Student: How does an antibody grip a site where acidic and polar side chains, which water solvates well, lie among aromatic and aliphatic ones? The target is a bacterial four helix bundle protein, and the binder is an Fv.

Target: MPRYEELGVWQLANKLVMEVCRIVNQYPREATCNDLAIQMKGSAMGVAMNIAEGHSQQTLDEYRHFLEAAMNSLRDIILFLRISHQNQLINEASYNFLLKEYERVKCLVLSIVKWIENETNNSAIAA

Starting Fv: VH: EVQLVQSGAEVKKPGESLKISCKGSGYTSIKDSIGWVRQMPGKGLEWMGIIIRFISLIRYSPSFQGQVTISADKSITTAYLQWSSLKASDTAMYYCARKSPGSVSVMDHWGQGTLVTVSS VL: DIVMTQTPLSSPVTLGQPASISCRSSQSVVNSNGKTKLYWLQQRPGQPPRLLIYEVSNRVSGVPDRFSGSGAGTDFTLKISRVEAEDVGVYYCMQSLYFPFTFGGGTKVEIK

Backbone model:
């Protein structure tokens, strides 16, 4: 079985899990901030886990299914980063860094999804 | 027209390292995928793996995972197949094959092959 | 791994006569969109392989119409209606639905 650990987009997503954890561990211990921190960790892990699970699948259709789940987690973490920034829980430099890196992951995942769609849906007959 | 030019034949001893190349000439694209196929003497074809440079994806057949490394250079015109320690059983013809983005088929352009001979 | 079984292993034919090559996959190679990921390759003596037929029955541009592919599910056939000298070589079926991609064992077509 090909190993997802050699996949560059997974390596990036996995690295970002640690960065999110480091940043949200600095959030105030109030219940609302703690709930947001927990959701951010979950979404960051969801991105990495769905990429890994998808890569392990034996068909491209199953791979795409998990990558679409990764896209949902990406939408969530990006939203939570904006909420954190709007509520002054994360400084400007960390916000811009994480947002840019997650947008990179999003673009890479979308590229794989589109590549799979071309391989499965757009097999037009060449005459 | 796209042509794939592979590096020349190699004669090696067991335990030596080797890196062979597959370079696109004519029109090539970062969006192309490059696959590698082994053909042992007198035997059929074996799919080894693929690199898709545009999406930074490398996928190996399980029987070759950990046995070889597939890579490409930053200029994106050349793909590589690499061994850290060759075995006599690695003696074979190695082909690269390319698929253009949006193509309806896999492996529609092939290199000329690189013969690797590993003997003591 | 999907096993692709080709028969016959060797197909000696008289010039101008038909040849028929069978390929059986160990399981369906039809994807969720109804596309059958089954391909035929030709390898002439001393040459790299080339793609002849994609998705069961579609000829690649430049492939003569004497080559035809058919089949469904797990059973596939490549036919050469009138074998010519240039058709000598080994023919492989290949599936690309499941990783790893796999080839059949090959069928040698030769003139007798």
């Amino acid at each position: 079985m090909p190993r997802y650990e050699e996949l560059g987009v997974w390596q990036l997503a996995n690295k970002l899990v640690m960065e999110v954890c480091r940043i949200v561990n600095q959030y105030p211990r109030e219940a609302t901030c703690n709930d947001l921190a927990i959701q951010m960790k979950g979404s960051a892990m969801g991105v990495a886990m769905n990429i890994a699970e998808g890569h392990s699948q034996q068909t491209l259709d199953e791979y795409r299914h998990f990558l679409e789940a990764a896209m949902n987690s990406l939408r969530d973490i990006i939203l939570f980063l904006r909420i954190s920034h709007q509520n002054q829980l994360i400084n400007e430099a960390s916000y811009n860094f994480l947002l840019k890196e997650y947008e990179r992951v999003k673009c890479l995942v979308l590229s794989i999804v589109k590549w799979i769609e071309n391989e499965t849906n757009n097999s037009a007959i060449a005459a | 027209e796209v042509q794939l030019v592979q590096s020349g034949a190699e004669v090696k001893k067991p335990g030596e390292s080797l890196k062979i190349s597959c370079k696109g000439s004519g029109y090539t694209s970062i969006k192309d995928s490059i696959g590698w196929v082994r053909q042992m003497p007198g035997k059929g074809l074996e799919w080894m793996g693929i690199i898709i440079r545009f999406i930074s994806l490398i996928r190996y057949s399980p029987s070759f995972q950990g046995q070889v490394t597939i890579s490409a250079d930053k200029s994106i015109t050349t793909a590589y197949l690499q061994w850290s320690s060759l075995k006599a059983s690695d003696t074979a013809m190695y082909y690269c094959a390319r698929k253009s983005p949006g193509s309806v088929s896999v492996m529609d352009h092939w290199g000329q092959g690189t013969l690797v001979t590993v003997s003591s | 791994d999907i096993v692709m079984t080709q028969t016959p292993l060797s197909s000696p034919v008289t010039l101008g006569q038909p040849a028929s090559i069978s390929c059986r996959s160990s399981q369906s190679v039809v994807n969720s969109n109804g596309k059958t990921k089954l391909y035929w390759l030709q390898q002439r003596p001393g040459q790299p392989p080339r793609l002849l037929i994609y998705e069961v029955s579609n000829r690649v541009s430049g492939v003569p119409d004497r080559f035809s592919g058919s089949g469904a599910g797990t059973d596939f056939t490549l036919k050469i209606s009138r074998v010519e000298a240039e058709d000598v070589g080994v023919y492989y079926c290949m599936q690309s639905l499941y990783f790893p991609f796999t080839f059949g064992g090959g069928t040698k077509v030769e003139i007798k």

Tutor: It has to cover the greasy surfaces while giving each buried polar group a partner. Every binding verdict here is computed from predicted structures; nothing is measured. Binder residues are marked VH or VL and numbered sequentially along each chain. Each candidate is compared with its parent, the best design so far, beginning with an Fv that has no reliable predicted pose.

Student: After VL Y98R in CDR-L3, does binding go down?

Tutor: No, predicted binding goes up sharply, and this becomes the parent. A defined pose emerges, with the arginine lying against target Q58 and T59 and forming a salt bridge to E62. Pairing with that charge, which tyrosine cannot do, probably anchors the loop.

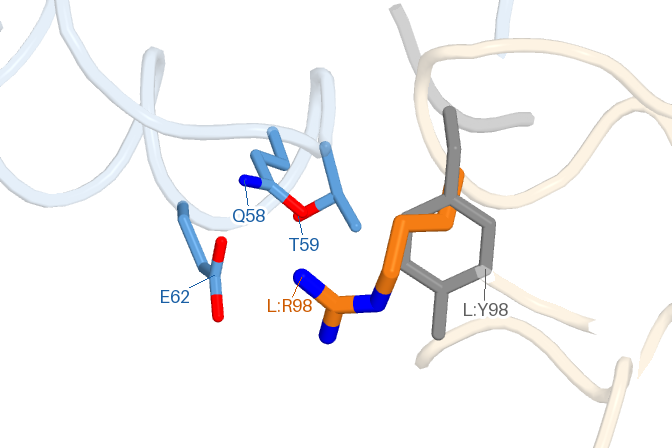
VL Y98R beside target Q58, T59 and E62, with the old side chain gray, the new one orange and target residues blue. Each close-up shows one of several predicted models, with close polar atoms joined by dashes; the discussion ignores those that don't recur across predictions.

Student: Is VH K99Y with VH S100H and VL F99L an improvement?

Tutor: No, it is a large predicted step backward, with no dependable pose. In the parent, VH K99 forms a salt bridge with target E119, VH S100 grazes that glutamate, and VL F99 holds target Q58 through packing and a backbone hydrogen bond. Losing the charge pair is a plausible cause, but the swaps cannot be separated.

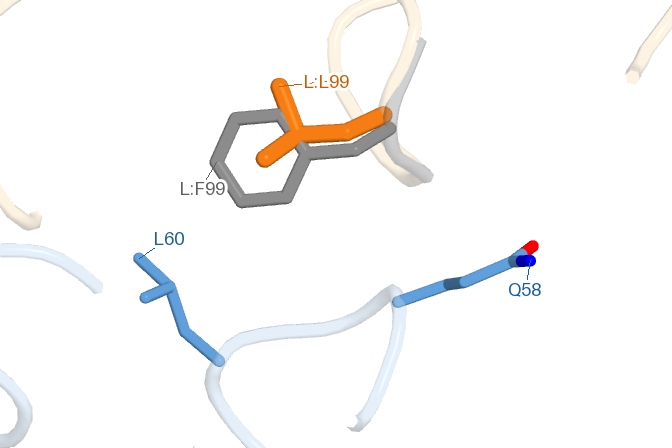
VL F99L laid onto the parent's pose, near target Q58 and L60.

Student: Would VL N31Y in CDR-L1 bind weaker or stronger?

Tutor: Much weaker, the prediction says. The asparagine only brushes target D61 and T120, yet with tyrosine no convincing pose remains. Such light contacts explain little, though the ring may lack room.

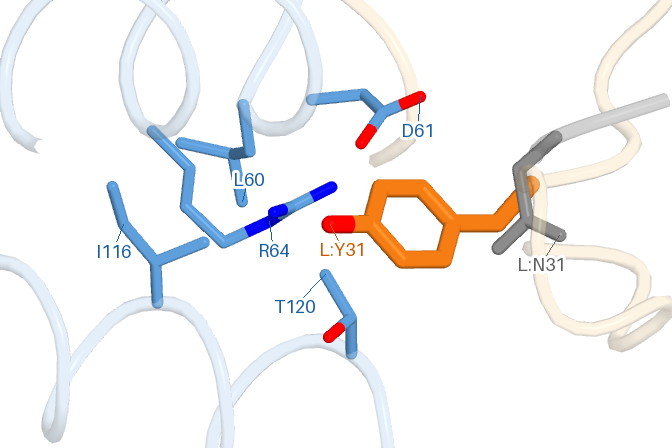
VL N31Y among target L60, D61, R64, I116 and T120.

Student: Is VH S56V with VL N33T worth synthesizing for tighter binding?

Tutor: No, it is expected to bind worse. Both original residues hardly reach the target. The valine now rests on target E6 and L7, its backbone bonding to H55, while the threonine hydrogen-bonds to target T120 and N121. VH P101 loses its packing against target W115, but the contacts do not clearly explain the decline.

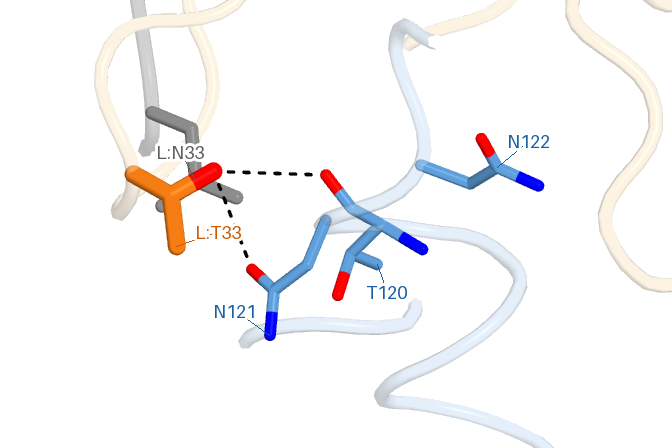
VL N33T beside target T120, N121 and N122.

Student: After VH R59K and VL F99V, does binding drop?

Tutor: Yes, predicted binding drops. Like the arginine, the lysine bonds to the backbone of target H55 and Q57, and it adds target S56. The valine retains the contacts with target Q58. However, the pose moves, and VH K31 and VH P101 each lose a contact with target W115. Either swap could be responsible.

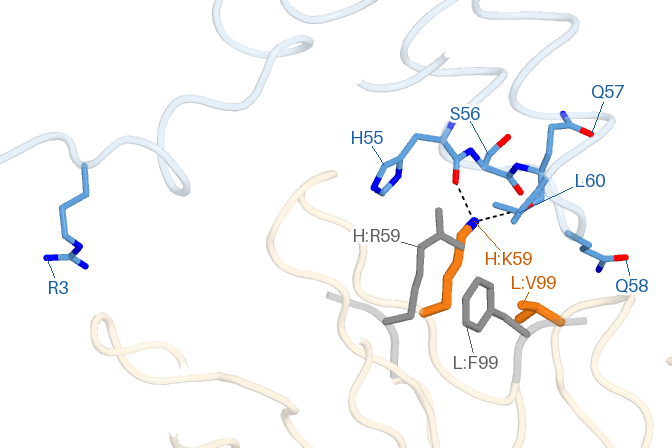
VH R59K and VL F99V with target R3, H55, S56, Q57, Q58 and L60.

Student: Does VH G102W in CDR-H3 improve on the parent?

Tutor: No, it is a computed setback. The glycine's backbone hydrogen-bonds to target E119, whereas tryptophan finds no lasting contact and the binder repositions. This loop may need glycine's small size or flexibility.

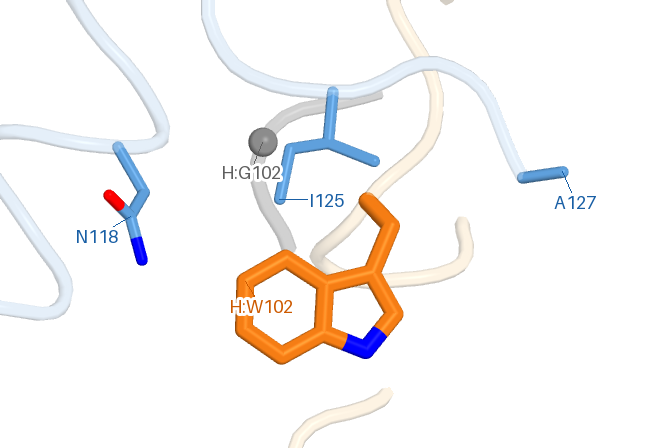
VH G102W, with the parent laid onto the new pose, near target N118, I125 and A127.

Student: Would VH I52L, VH S100R and VH P101Q together weaken or strengthen binding?

Tutor: Weaken it, according to the prediction. The leucine and glutamine lean on target W115, as their predecessors do. The arginine finds no stable partner, although the serine it replaces skims target E119, so a nearby acid does not guarantee a salt bridge. VL S32 also stops packing against target D61. No single culprit stands out.

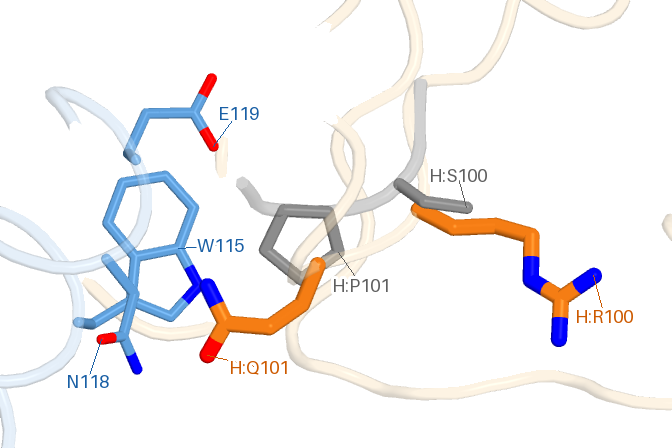
VH P101Q and VH S100R near target W115, N118 and E119.

Student: Is VL F99S worth making?

Tutor: No, its modelled binding is worse. Serine keeps the backbone hydrogen bond with target Q58 but gives up the ring's packing there. The pose changes, and VH K31 and VH P101 lose their hold on target W115. The ring may help orient the whole Fv.

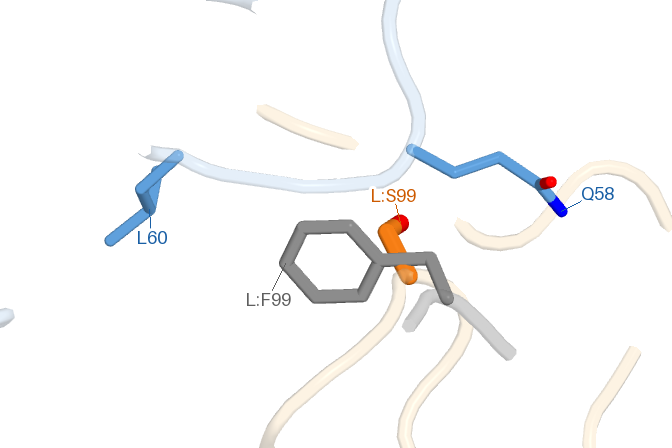
VL F99S beside target Q58 and L60.

Student: Does binding fall with VH K31V in CDR-H1?

Tutor: Yes, it is predicted to fall steeply, leaving no trustworthy pose. The lysine lies against target W115 and bonds to it through its backbone. A short, branched valine probably cannot reproduce that long chain's fit against the indole.

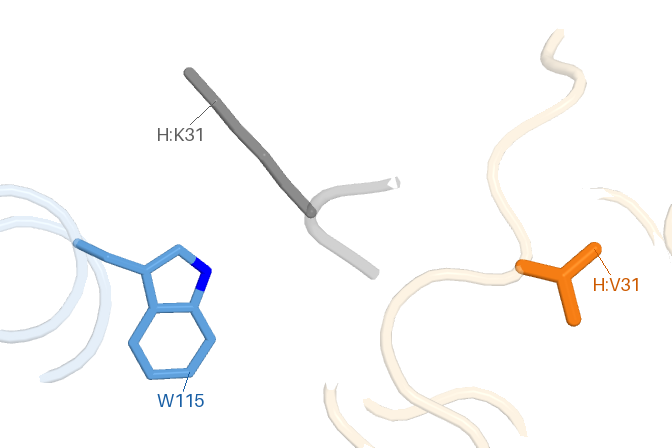
VH K31V laid onto the parent's pose, beside target W115.

Student: Is VH P101S with VH D108E a step forward?

Tutor: Yes, it is a predicted improvement, and both swaps enter the parent. Where proline rests on target W115, serine hydrogen-bonds to it. VH V104 also settles against target N122 and S123, and the VH S56 backbone bonds to target H55. Neither acid at VH 108 makes steady contact, so serine seems the likelier contributor, though it is not tested alone.

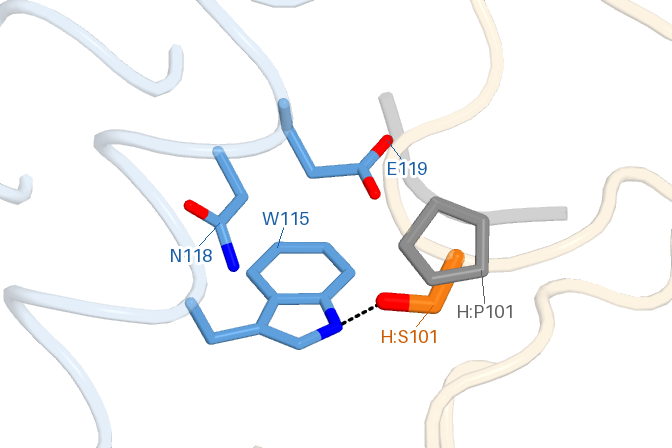
VH P101S near target W115, N118 and E119.

Student: Would VL L97Y in CDR-L3 bind more weakly or more strongly?

Tutor: More strongly, by prediction, and it is carried forward. Leucine only skirts target Q58 and T59, while tyrosine presses on T59 and hydrogen-bonds to D61. A ring with a polar tip appears to suit this acidic edge.

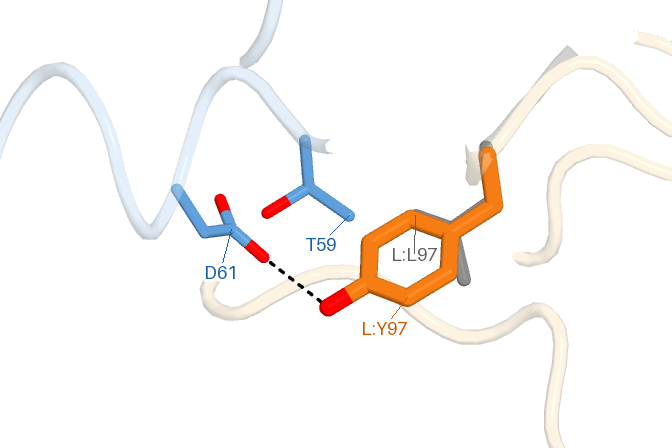
VL L97Y beside target T59 and D61.

Student: Is a candidate with VH S100V, VH V106T and VL F99Y worth synthesizing?

Tutor: Likely yes: computed binding improves, and it becomes the parent. Neither VH position steadily touches the target before or after, and tyrosine preserves phenylalanine's contacts with target Q58. Gains appear elsewhere, including VH F54 against target I112 and a bond from the VH S56 backbone to target R3. The benefit looks indirect and cannot be assigned to one swap.

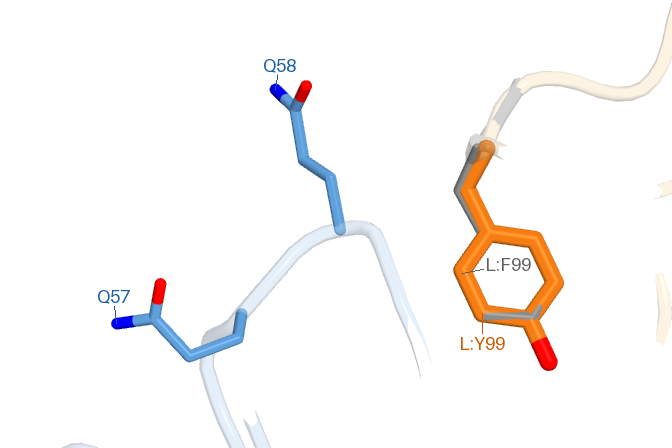
VL F99Y beside target Q57 and Q58.

Student: After VH I52V and VH I55V in CDR-H2, does binding decline?

Tutor: Yes, modelled binding declines. Both valines still meet target W115, and VH V55 still meets I112. Their neighbours slip, however: VH F54 leaves target I112, and VH S56 loses target R3 and L7. The larger isoleucines may brace the loop.

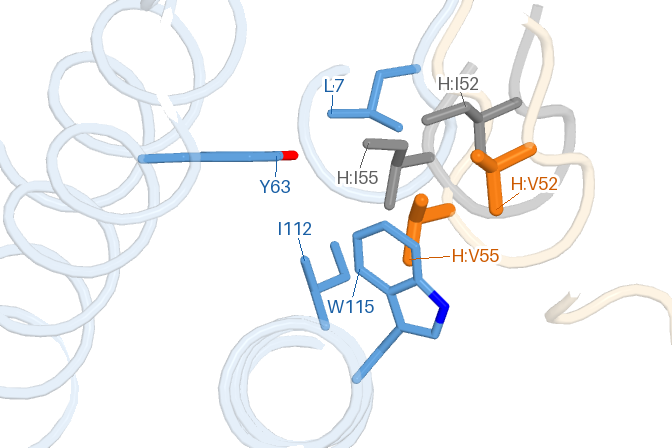
VH I55V and VH I52V with target L7, Y63, I112 and W115.

Student: Is VH F54V, in the same loop, an improvement?

Tutor: No, it is a big predicted step back. Phenylalanine spans target S111, I112 and W115, while valine reaches only W115. The loop also loses backbone bonds to target H55 and R3, and VH R59 ends up near the similarly positive target R3. The broad ring probably keeps the loop seated on this helix.

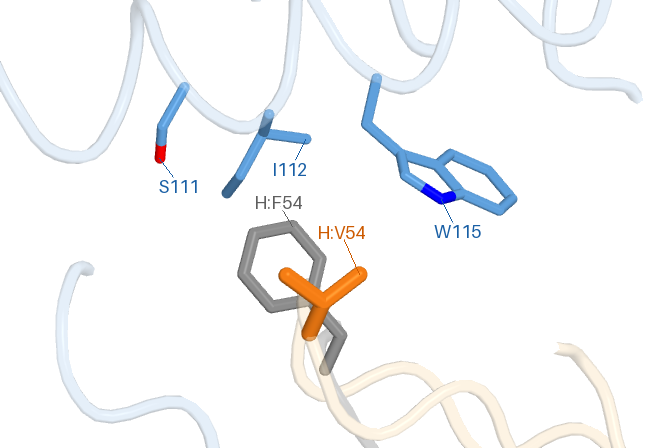
VH F54V beside target S111, I112 and W115.

Student: Which design comes out best overall?

Tutor: The one combining VH S100V, P101S, V106T and D108E with VL L97Y, Y98R and F99Y. It is predicted to bind far better than the start, through a confidently modelled interface.

Final Fv: VH: EVQLVQSGAEVKKPGESLKISCKGSGYTSIKDSIGWVRQMPGKGLEWMGIIIRFISLIRYSPSFQGQVTISADKSITTAYLQWSSLKASDTAMYYCARKVSGSVSTMEHWGQGTLVTVSS VL: DIVMTQTPLSSPVTLGQPASISCRSSQSVVNSNGKTKLYWLQQRPGQPPRLLIYEVSNRVSGVPDRFSGSGAGTDFTLKISRVEAEDVGVYYCMQSYRYPFTFGGGTKVEIK

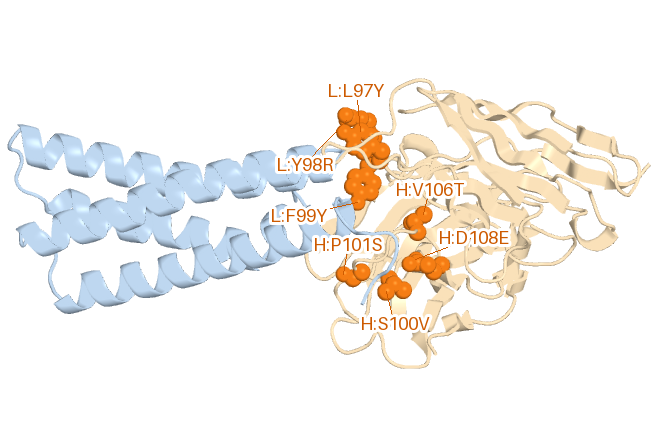
The final complex, with the target pale blue, the binder pale orange and side chains that differ from the start as orange spheres.

Student: So what does this target want from a binder?

Tutor: The predictions favor a nonpolar cover over target I112 and W115, built from aromatic VH F54, the isoleucines at VH 52 and 55, and the long chain of VH K31, with VH S101 adding a hydrogen bond. They favor positive partners for two target acids: VL R98 for E62 and VH K99 for E119. Along target Q58 to D61, they favor aromatic rings at VL 97 and 99, with tyrosine at VL 97 able to bond to D61.

They disfavor bulky rings at VL N31 and VH G102, and smaller side chains at VH 31, VH 54 and VL 99. Extra contacts alone are a poor guide, since a candidate can gain them and still be predicted to bind worse.